Client: My target is TsaE, a tRNA threonylcarbamoyladenosine biosynthesis protein from the Cyanobacteriota/Melainabacteria group: MKKFLTKSAEETVALGEKIGAFLVPNDVVGLFGPLGAGKTTLIQGIAKGLAVRDYVTSPTFIIINEYQGRFPLYHIDLYRLEETKEVEELGIEEYFYKGGICVIEWAEKLEKLLPKQMEAIKLKVISEKEREICLSSGLAQRLK

My starting design is a 73-residue minibinder: SRRELIRKLRELMEKIVEEVERNSSGGSQRVKFPLNPEDDDDDRFSDEEIEELYREAEEYFRRIREWYRRRRR

Here is the predicted structure of the unmutated complex.
């Protein structure tokens, strides 16, 4: 497990870019943290590291946004889902095994549906511009 | 009314799908929405949540069009 302190949105994007550069098909990354912790900014970086050229954002009215970079990128935002039954009904679990890369906001809503291979990134607000971004061991080992 | 707002939201969602496909690299971007496409009432969401979804969809539609417009210059 490894922690990073970012002092601006640009630093958070840069960290995301480094992460995206090593992600491979069937990687599943869960993002945890409160609103405003920088999850979407980090995802924009990850998408950049995967060479995604499309408009990357995270409006809560979109549950799944599928992009194409070096590999398919499946951006999943569970903010508006209230029950695990909705996860199953919408077929979200299928994305974990479709041969692309999943990045999941509000992944705690998966509960017992969490895929075994999921790595975690936890974000905390430290100050107005500072964020603490903690990578799980599997991600941290790959970053270098 | 709630039904009319849901109808307007679905129309806007269709416009968003078209915009995403027209502008994405090779037409490869896809989006999925929380609303059930076959449920006119969609009781999973309150009236207030439907209004919020509509506002978010309007803002997204405006931003994605502006973003791609700037790239064409």
């Amino acid at each position: 497990m490894k922690k990073f302190l970012t002092k601006s949105a640009e630093e958070t994007v840069a960290l995301g870019e480094k992460i995206g550069a090593f992600l491979v098909p069937n990687d599943v990354v869960g993002l945890f943290g409160p609103l405003g912790a920088g999850k979407t900014t980090l995802i924009q970086g990850i998408a950049k590291g995967l060479a995604v050229r499309d408009y990357v954002t995270s409006p809560t009215f979109i549950i799944i946004n599928e992009y194409q970079g070096r590999f398919p990128l499946y951006h999943i935002d569970l903010y508006r889902l209230e029950e695990t039954k909705e996860v199953e009904e919408l077929g979200i679990e299928e994305y974990f095994y479709k041969g692309g890369i999943c990045v999941i906001e509000w992944a705690e809503k998966l509960e017992k549906l969490l895929p075994k291979q999921m790595e975690a990134i936890k974000l905390k607000v430290i100050s107005e511009k500072e964020r603490e971004i903690c990578l799980s061991s599997g991600l941290a080992q790959r970053l270098k | 009314s709630r039904r009319e707002l849901i109808r307007k939201l679905r129309e806007l969602m269709e416009k968003i799908v078209e915009e995403v496909e027209r502008n994405s690299s090779g037409g490869s971007q896809r989006v999925k929405f929380p609303l059930n496409p076959e449920d006119d009432d969609d009781d999973r969401f309150s009236d207030e949540e439907i209004e919020e979804l509509y506002r978010e969809a309007e803002e997204y539609f405006r931003r994605i069009r502006e973003w791609y417009r700037r790239r064409r210059r």

What does the site look like?

Consultant: The target offers a loop, R53 to I62, followed by a strand, I63 to Q68. The binder's strand pairs with that strand, while its second helix lies along the loop, covering Y55 and F61 and reaching the target's nearby R80. These structures, and every change in binding we discuss, are computed rather than measured.

Client: Taking the starting design as the parent sequence, what does the binder swap S24E do? That loop serine only grazes target D54.

Consultant: It is predicted to destabilize the complex severely, and no reliable placement of the binder emerges. Repulsion between the new glutamate and D54 is a plausible cause.

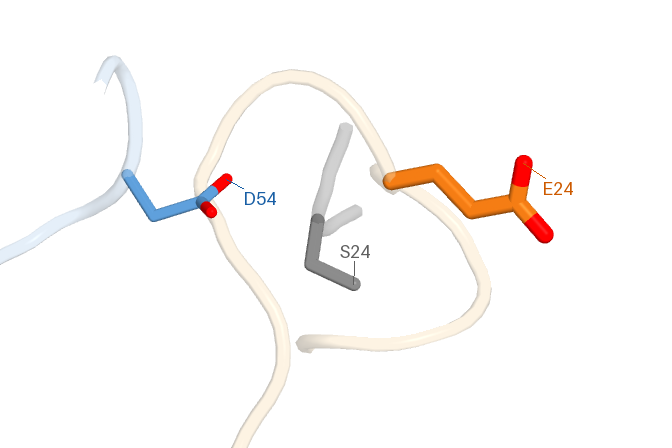
S24E near target D54, overlaid on the earlier design's pose, with the old side chain gray, the new one orange and target residues blue. These views use one predicted model apiece and draw its polar contacts as dashes; the text follows the consensus of the predictions, so the two can differ.

Client: What about Q29M in the binder's strand? The glutamine hydrogen-bonds to target N65 and rests against Y67.

Consultant: That variant is less likely to bind, by the model. Methionine meets target I62 instead, and binder R30 and K32 lose their backbone hydrogen bonds to the target strand. The polar link to N65 may help keep the strands aligned.

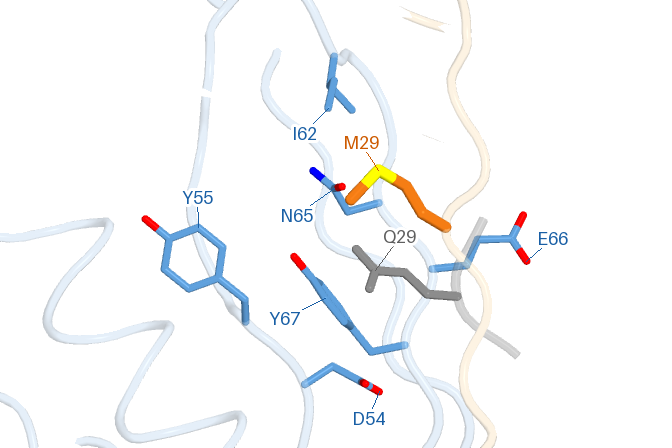
Q29M with target D54, Y55, I62, N65, E66 and Y67.

Client: In the second helix, binder I64 leans on target Y55. How does I64M fare?

Consultant: It is computed to be favorable and joins the parent sequence. Methionine still touches Y55, and binder E56 gains contact with target T60, although binder R63 slips from Y55 and Y68 loses its hydrogen bond to target D54. A flexible, unbranched chain may fit the aromatic ring better.

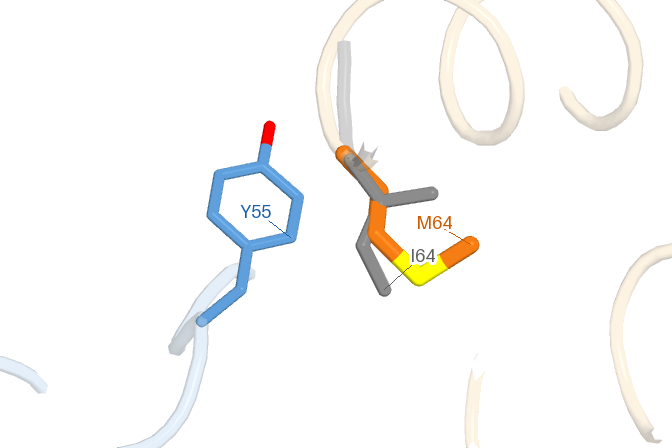
I64M beside target Y55.

Client: In the same helix, A57 sits against target F61. What happens with A57K?

Consultant: By the model, the variant is far less likely to bind, and it has no dependable bound arrangement. Probably a long, charged side chain cannot fit where a methyl group meets the ring.

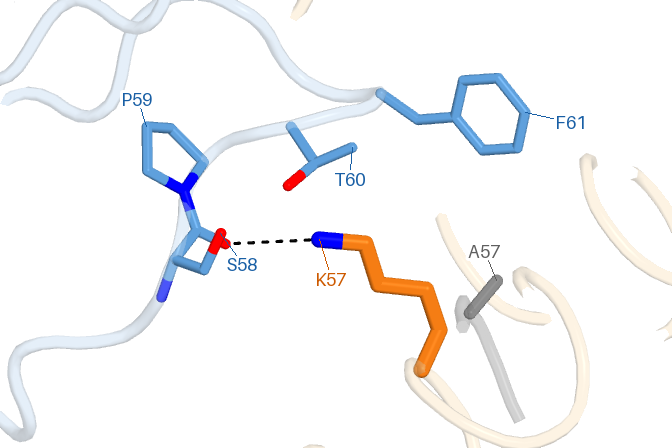
A57K with target S58, P59, T60 and F61.

Client: And K32V? This strand lysine makes backbone hydrogen bonds with target I63 and I64, lies against I64 and hydrogen-bonds to Y95.

Consultant: The swap is predicted to destabilize the complex. Valine keeps the strand pairing and the I64 contact but cannot bond to Y95, which suggests that lysine's long reach and polar tip matter.

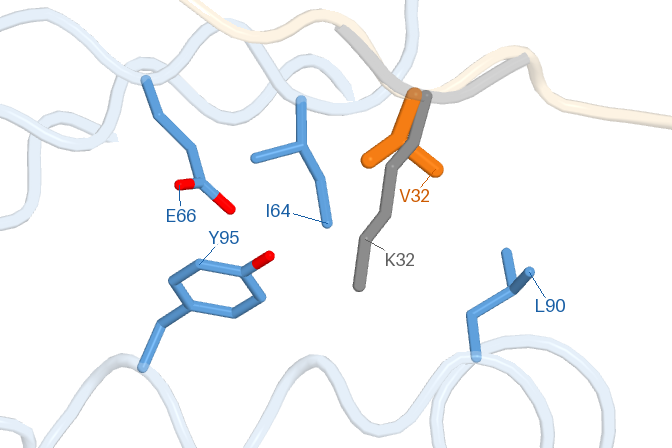
K32V with target I64, E66, L90 and Y95.

Client: Binder M64 now rests on target Y55. What does M64A do?

Consultant: It is computed to be unfavorable. Alanine still touches Y55, and the contacts that binder R63 and Y68 lose with methionine return. Presumably a methyl group covers too little of the ring for those to compensate.

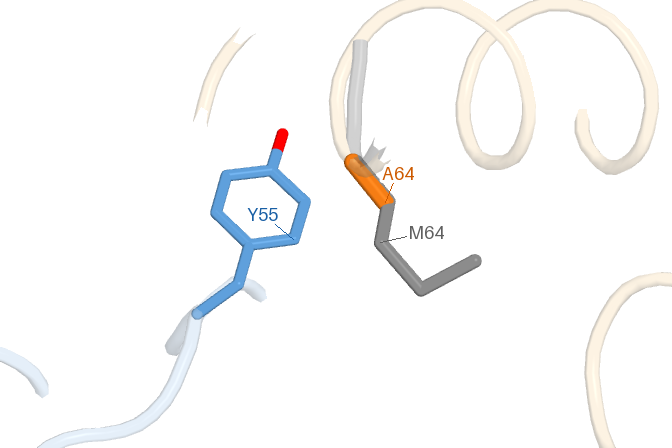
M64A beside target Y55.

Client: How about V31Y, where the binder's strand touches target I62?

Consultant: The model makes this variant less likely to bind. Tyrosine reaches both I62 and N65, but binder K32 trades its hydrogen bond to target Y95 for simple contact there and a bond to the L90 backbone. Binder Y68 regains its bond to target D54. The cost may lie in the bulky ring disturbing its neighbor.

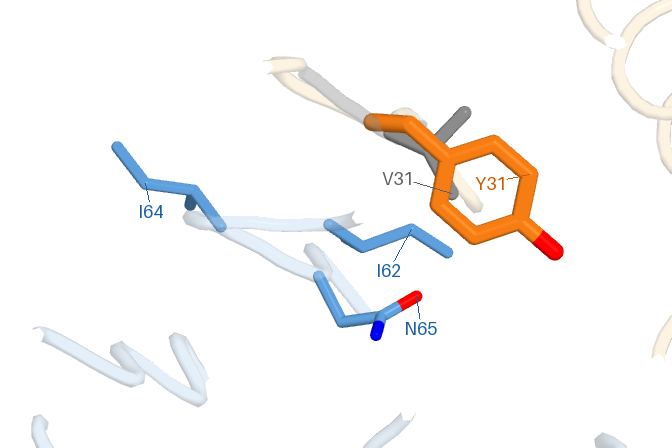
V31Y with target I62, I64 and N65.

Client: Binder E56, in the second helix, touches target T60 and F61, hydrogen-bonds to T60 and the F61 backbone, and forms a salt bridge with R80. What about E56L?

Consultant: Leucine is predicted to destabilize the complex. It only brushes those residues, and with no carboxylate it cannot supply the bonds that this polar patch appears to need.

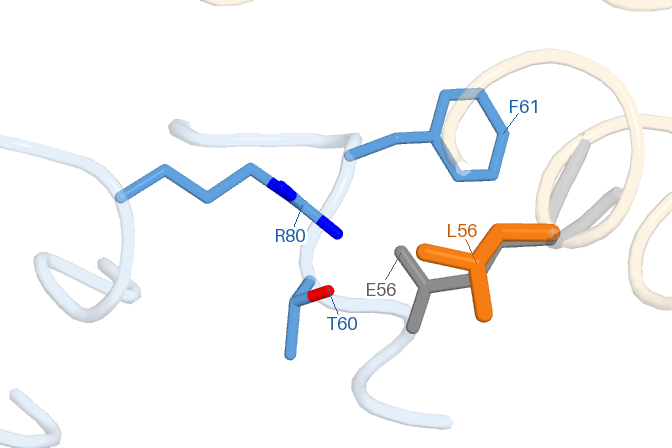
E56L with target T60, F61 and R80.

Client: Consider A57W/R63D/Y68A along that helix. A57 touches target F61, R63 skims Y55, and Y68 lies against Y55 and hydrogen-bonds to its backbone.

Consultant: Together they are computed to be strongly unfavorable. Tryptophan bonds to the F61 backbone, aspartate hardly reaches Y55, and alanine makes no lasting contact. Binder I16 and Y60 lose F61, and L53 loses target R80. Crowding around F61 and removal of the tyrosine could both contribute, but their effects cannot be separated.

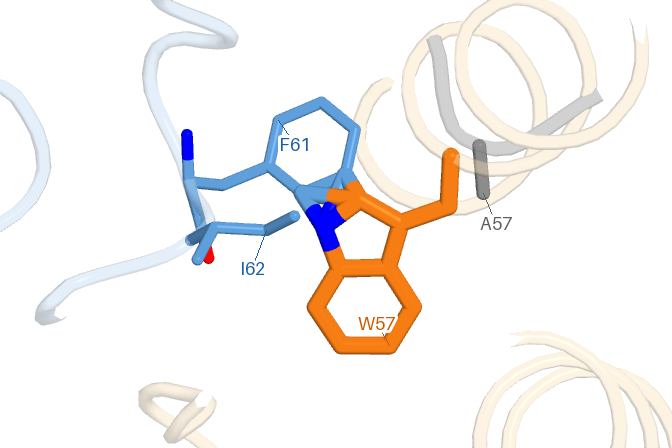
A57W with target F61 and I62.

Client: What about Q29Y/F33W/E56W? Q29 engages target N65 and Y67, strand residue F33 lies against F61 and I62, and E56 holds T60, F61 and R80.

Consultant: This variant is much less likely to bind, by the model. With no trustworthy bound structure, there are no contacts to explain it. The larger aromatic side chains may overfill the interface, but no single swap can be blamed.

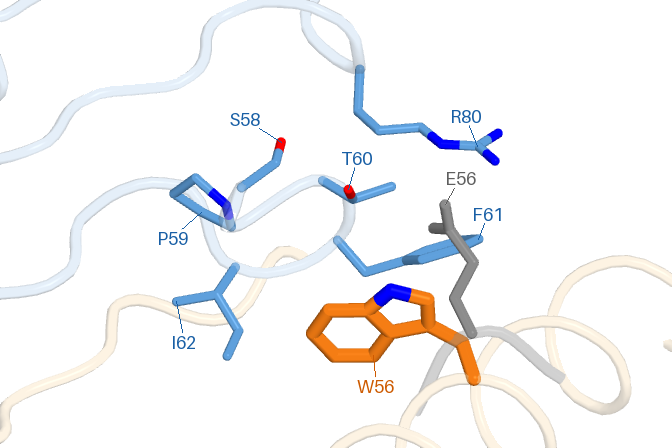
E56W with target S58 through I62 and R80.

Client: Just past the binder's strand, loop residue P34 touches target F61 and I63. What does P34A do?

Consultant: It is predicted to stabilize the complex, so the parent sequence now carries P34A/I64M. Alanine keeps those contacts and adds a backbone hydrogen bond with F61. Unlike proline, it has an amide hydrogen to donate, which probably lets the strand pairing extend.

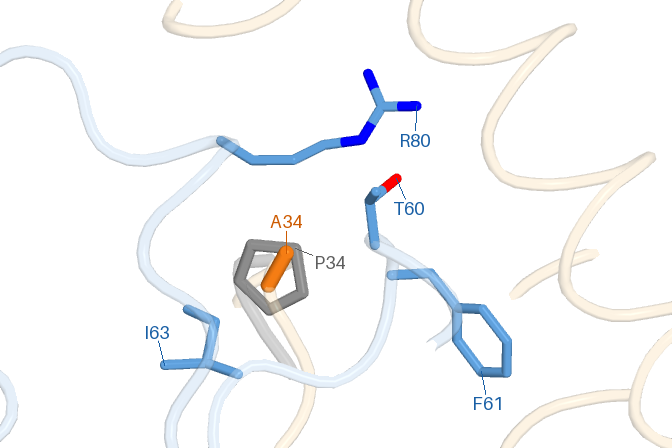
P34A with target T60, F61, I63 and R80.

Client: And K32I? The lysine still pairs with target I63 and I64 and bonds to Y95.

Consultant: Isoleucine is computed to be unfavorable. Like valine, it preserves the pairing and the I64 contact but gives up Y95, while contacts shift around binder Q29, A34 and E56. Branched hydrophobic residues generally suit strands, yet here that seems not to repay the lost hydrogen bond.

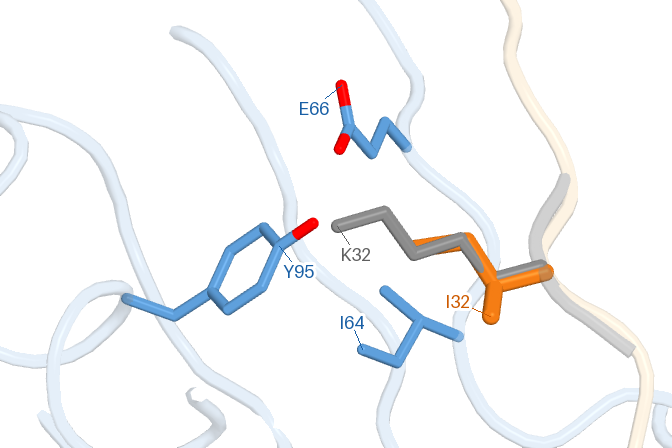
K32I with target I64, E66 and Y95.

Client: How does F33V/R63V/Y68F fare? F33 touches target F61 and I62, R63 grazes Y55, and Y68 meets D54 and Y55, bonding to the latter's backbone.

Consultant: The combination is predicted to destabilize the complex greatly. V33 keeps only F61, V63 stays marginal, and F68 has no persistent contact. Binder Y60 also loses target Y55, and W67 loses D54. The missing ring at 33 and hydroxyl at 68 may loosen the hold on the target loop, though neither is isolated.

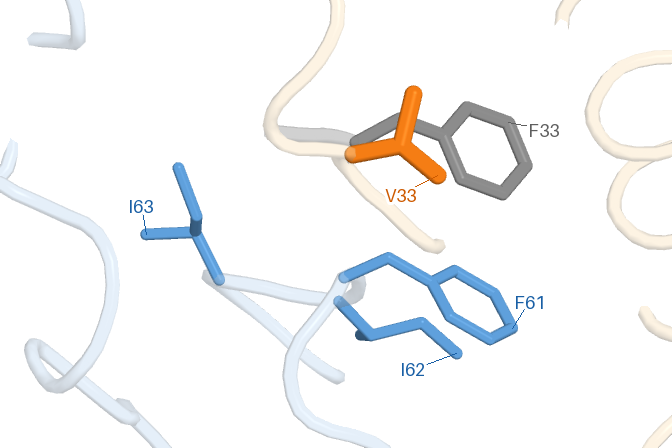
F33V with target F61, I62 and I63.

Client: Binder A34 has its backbone bond to target F61 and nestles against F61 and I63. What about A34K?

Consultant: By the model, that is less likely to bind. Lysine keeps the backbone bond, touches target R80, bonds to its backbone and forms a salt bridge with E86. However, it gives up the close fit against F61 and I63, which may be worth more than polar contacts that compete with water.

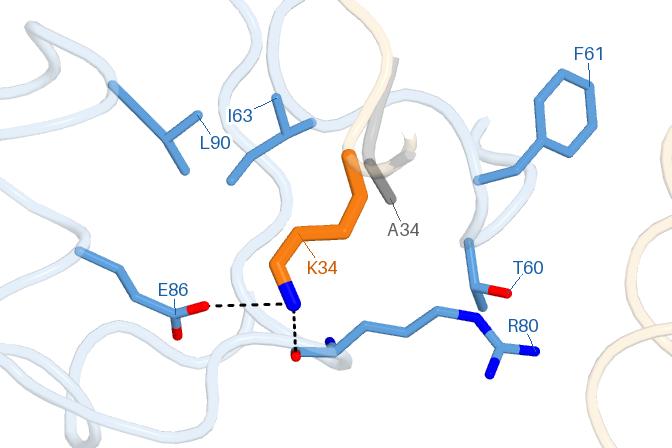
A34K with target T60, F61, I63, R80, E86 and L90.

Client: Next door in the binder's loop, L35 has no consistent contact with the target. What does L35I do?

Consultant: It is computed to be about neutral, and the parent sequence keeps leucine. Isoleucine does not engage the target either, which likely explains the indifference.

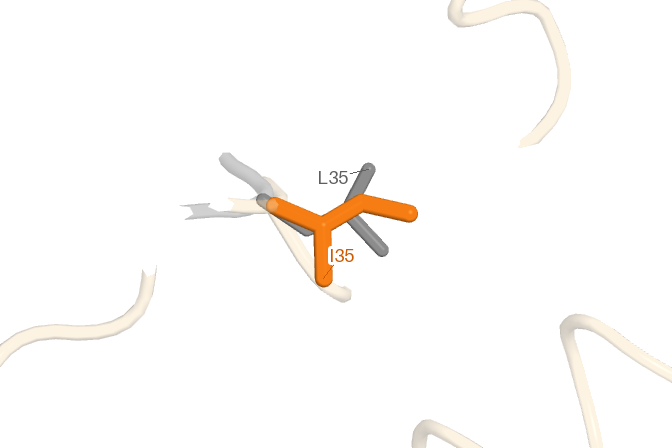
L35I, with no target residue close enough to be drawn.

Client: What about S25P/Q29H/L53I? Loop residue S25 has a backbone hydrogen bond to target D54, Q29 bonds to N65 and touches Y67, and L53, in the second helix, meets F61 and R80.

Consultant: This variant is more likely to bind, by the model, and becomes the parent sequence. Proline lets go of D54, but binder S28 now bonds to it and pairs with the backbone of target Q68. Histidine retains glutamine's contacts and adds D54, while isoleucine keeps leucine's partners. Binder E56 loses its bond to the F61 backbone and gains contact with target P59. Longer strand pairing may explain the gain, but the credit belongs to the swaps as a set.

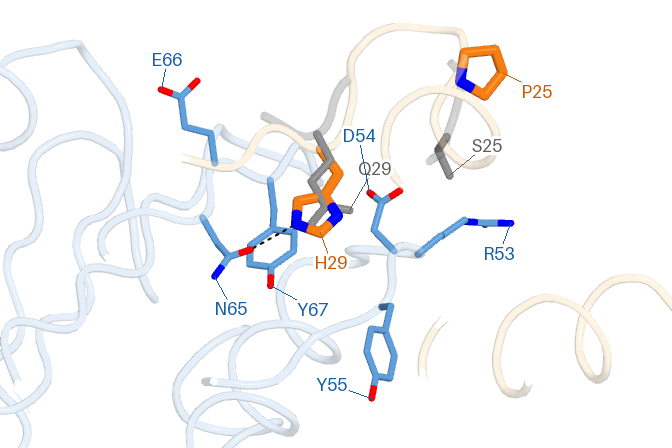
Q29H and S25P with target R53, D54, Y55, N65, E66 and Y67.

Client: Which design comes out best overall?

Consultant: The one carrying S25P/Q29H/P34A/L53I/I64M, which by the model is far more likely to bind than the start and has a confidently predicted interface: SRRELIRKLRELMEKIVEEVERNSPGGSHRVKFALNPEDDDDDRFSDEEIEEIYREAEEYFRRMREWYRRRRR

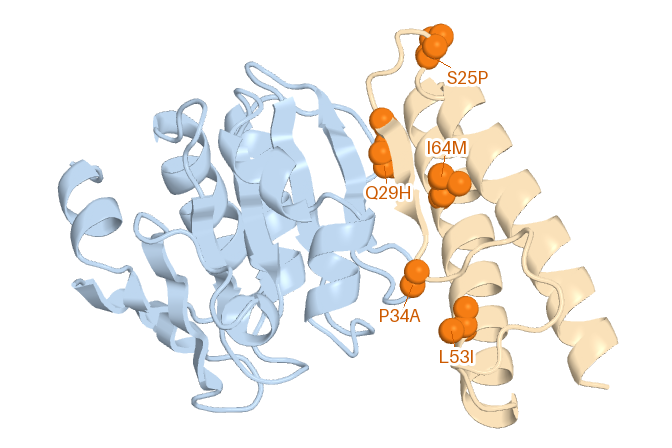
The whole final complex, with the target pale blue, the binder pale orange and side chains that differ from the start as orange spheres.

Client: So what does this target want from a binder?

Consultant: The predictions favor a strand paired with the target's backbone from F61 to Q68. Along it, they prefer a hydrogen-bonding side chain at binder position 29 for target N65, compact valine at 31, lysine at 32 to reach target Y95, and a small residue with a free backbone amide at 34.

They also favor a hydrophobic cradle for target F61, built from binder I16, F33, I53, Y60 and a small A57, with glutamate at 56 to meet target T60 and R80. Around target Y55, they prefer methionine at 64, alongside the binder's aromatic Y60, W67 and Y68.

The model argues against an acid at binder position 24, bulk at 31 or 57, lysine at 34, and purely hydrophobic replacements at 29, 32 or 56. New contacts alone do not ensure better predicted binding, so weigh what each swap displaces.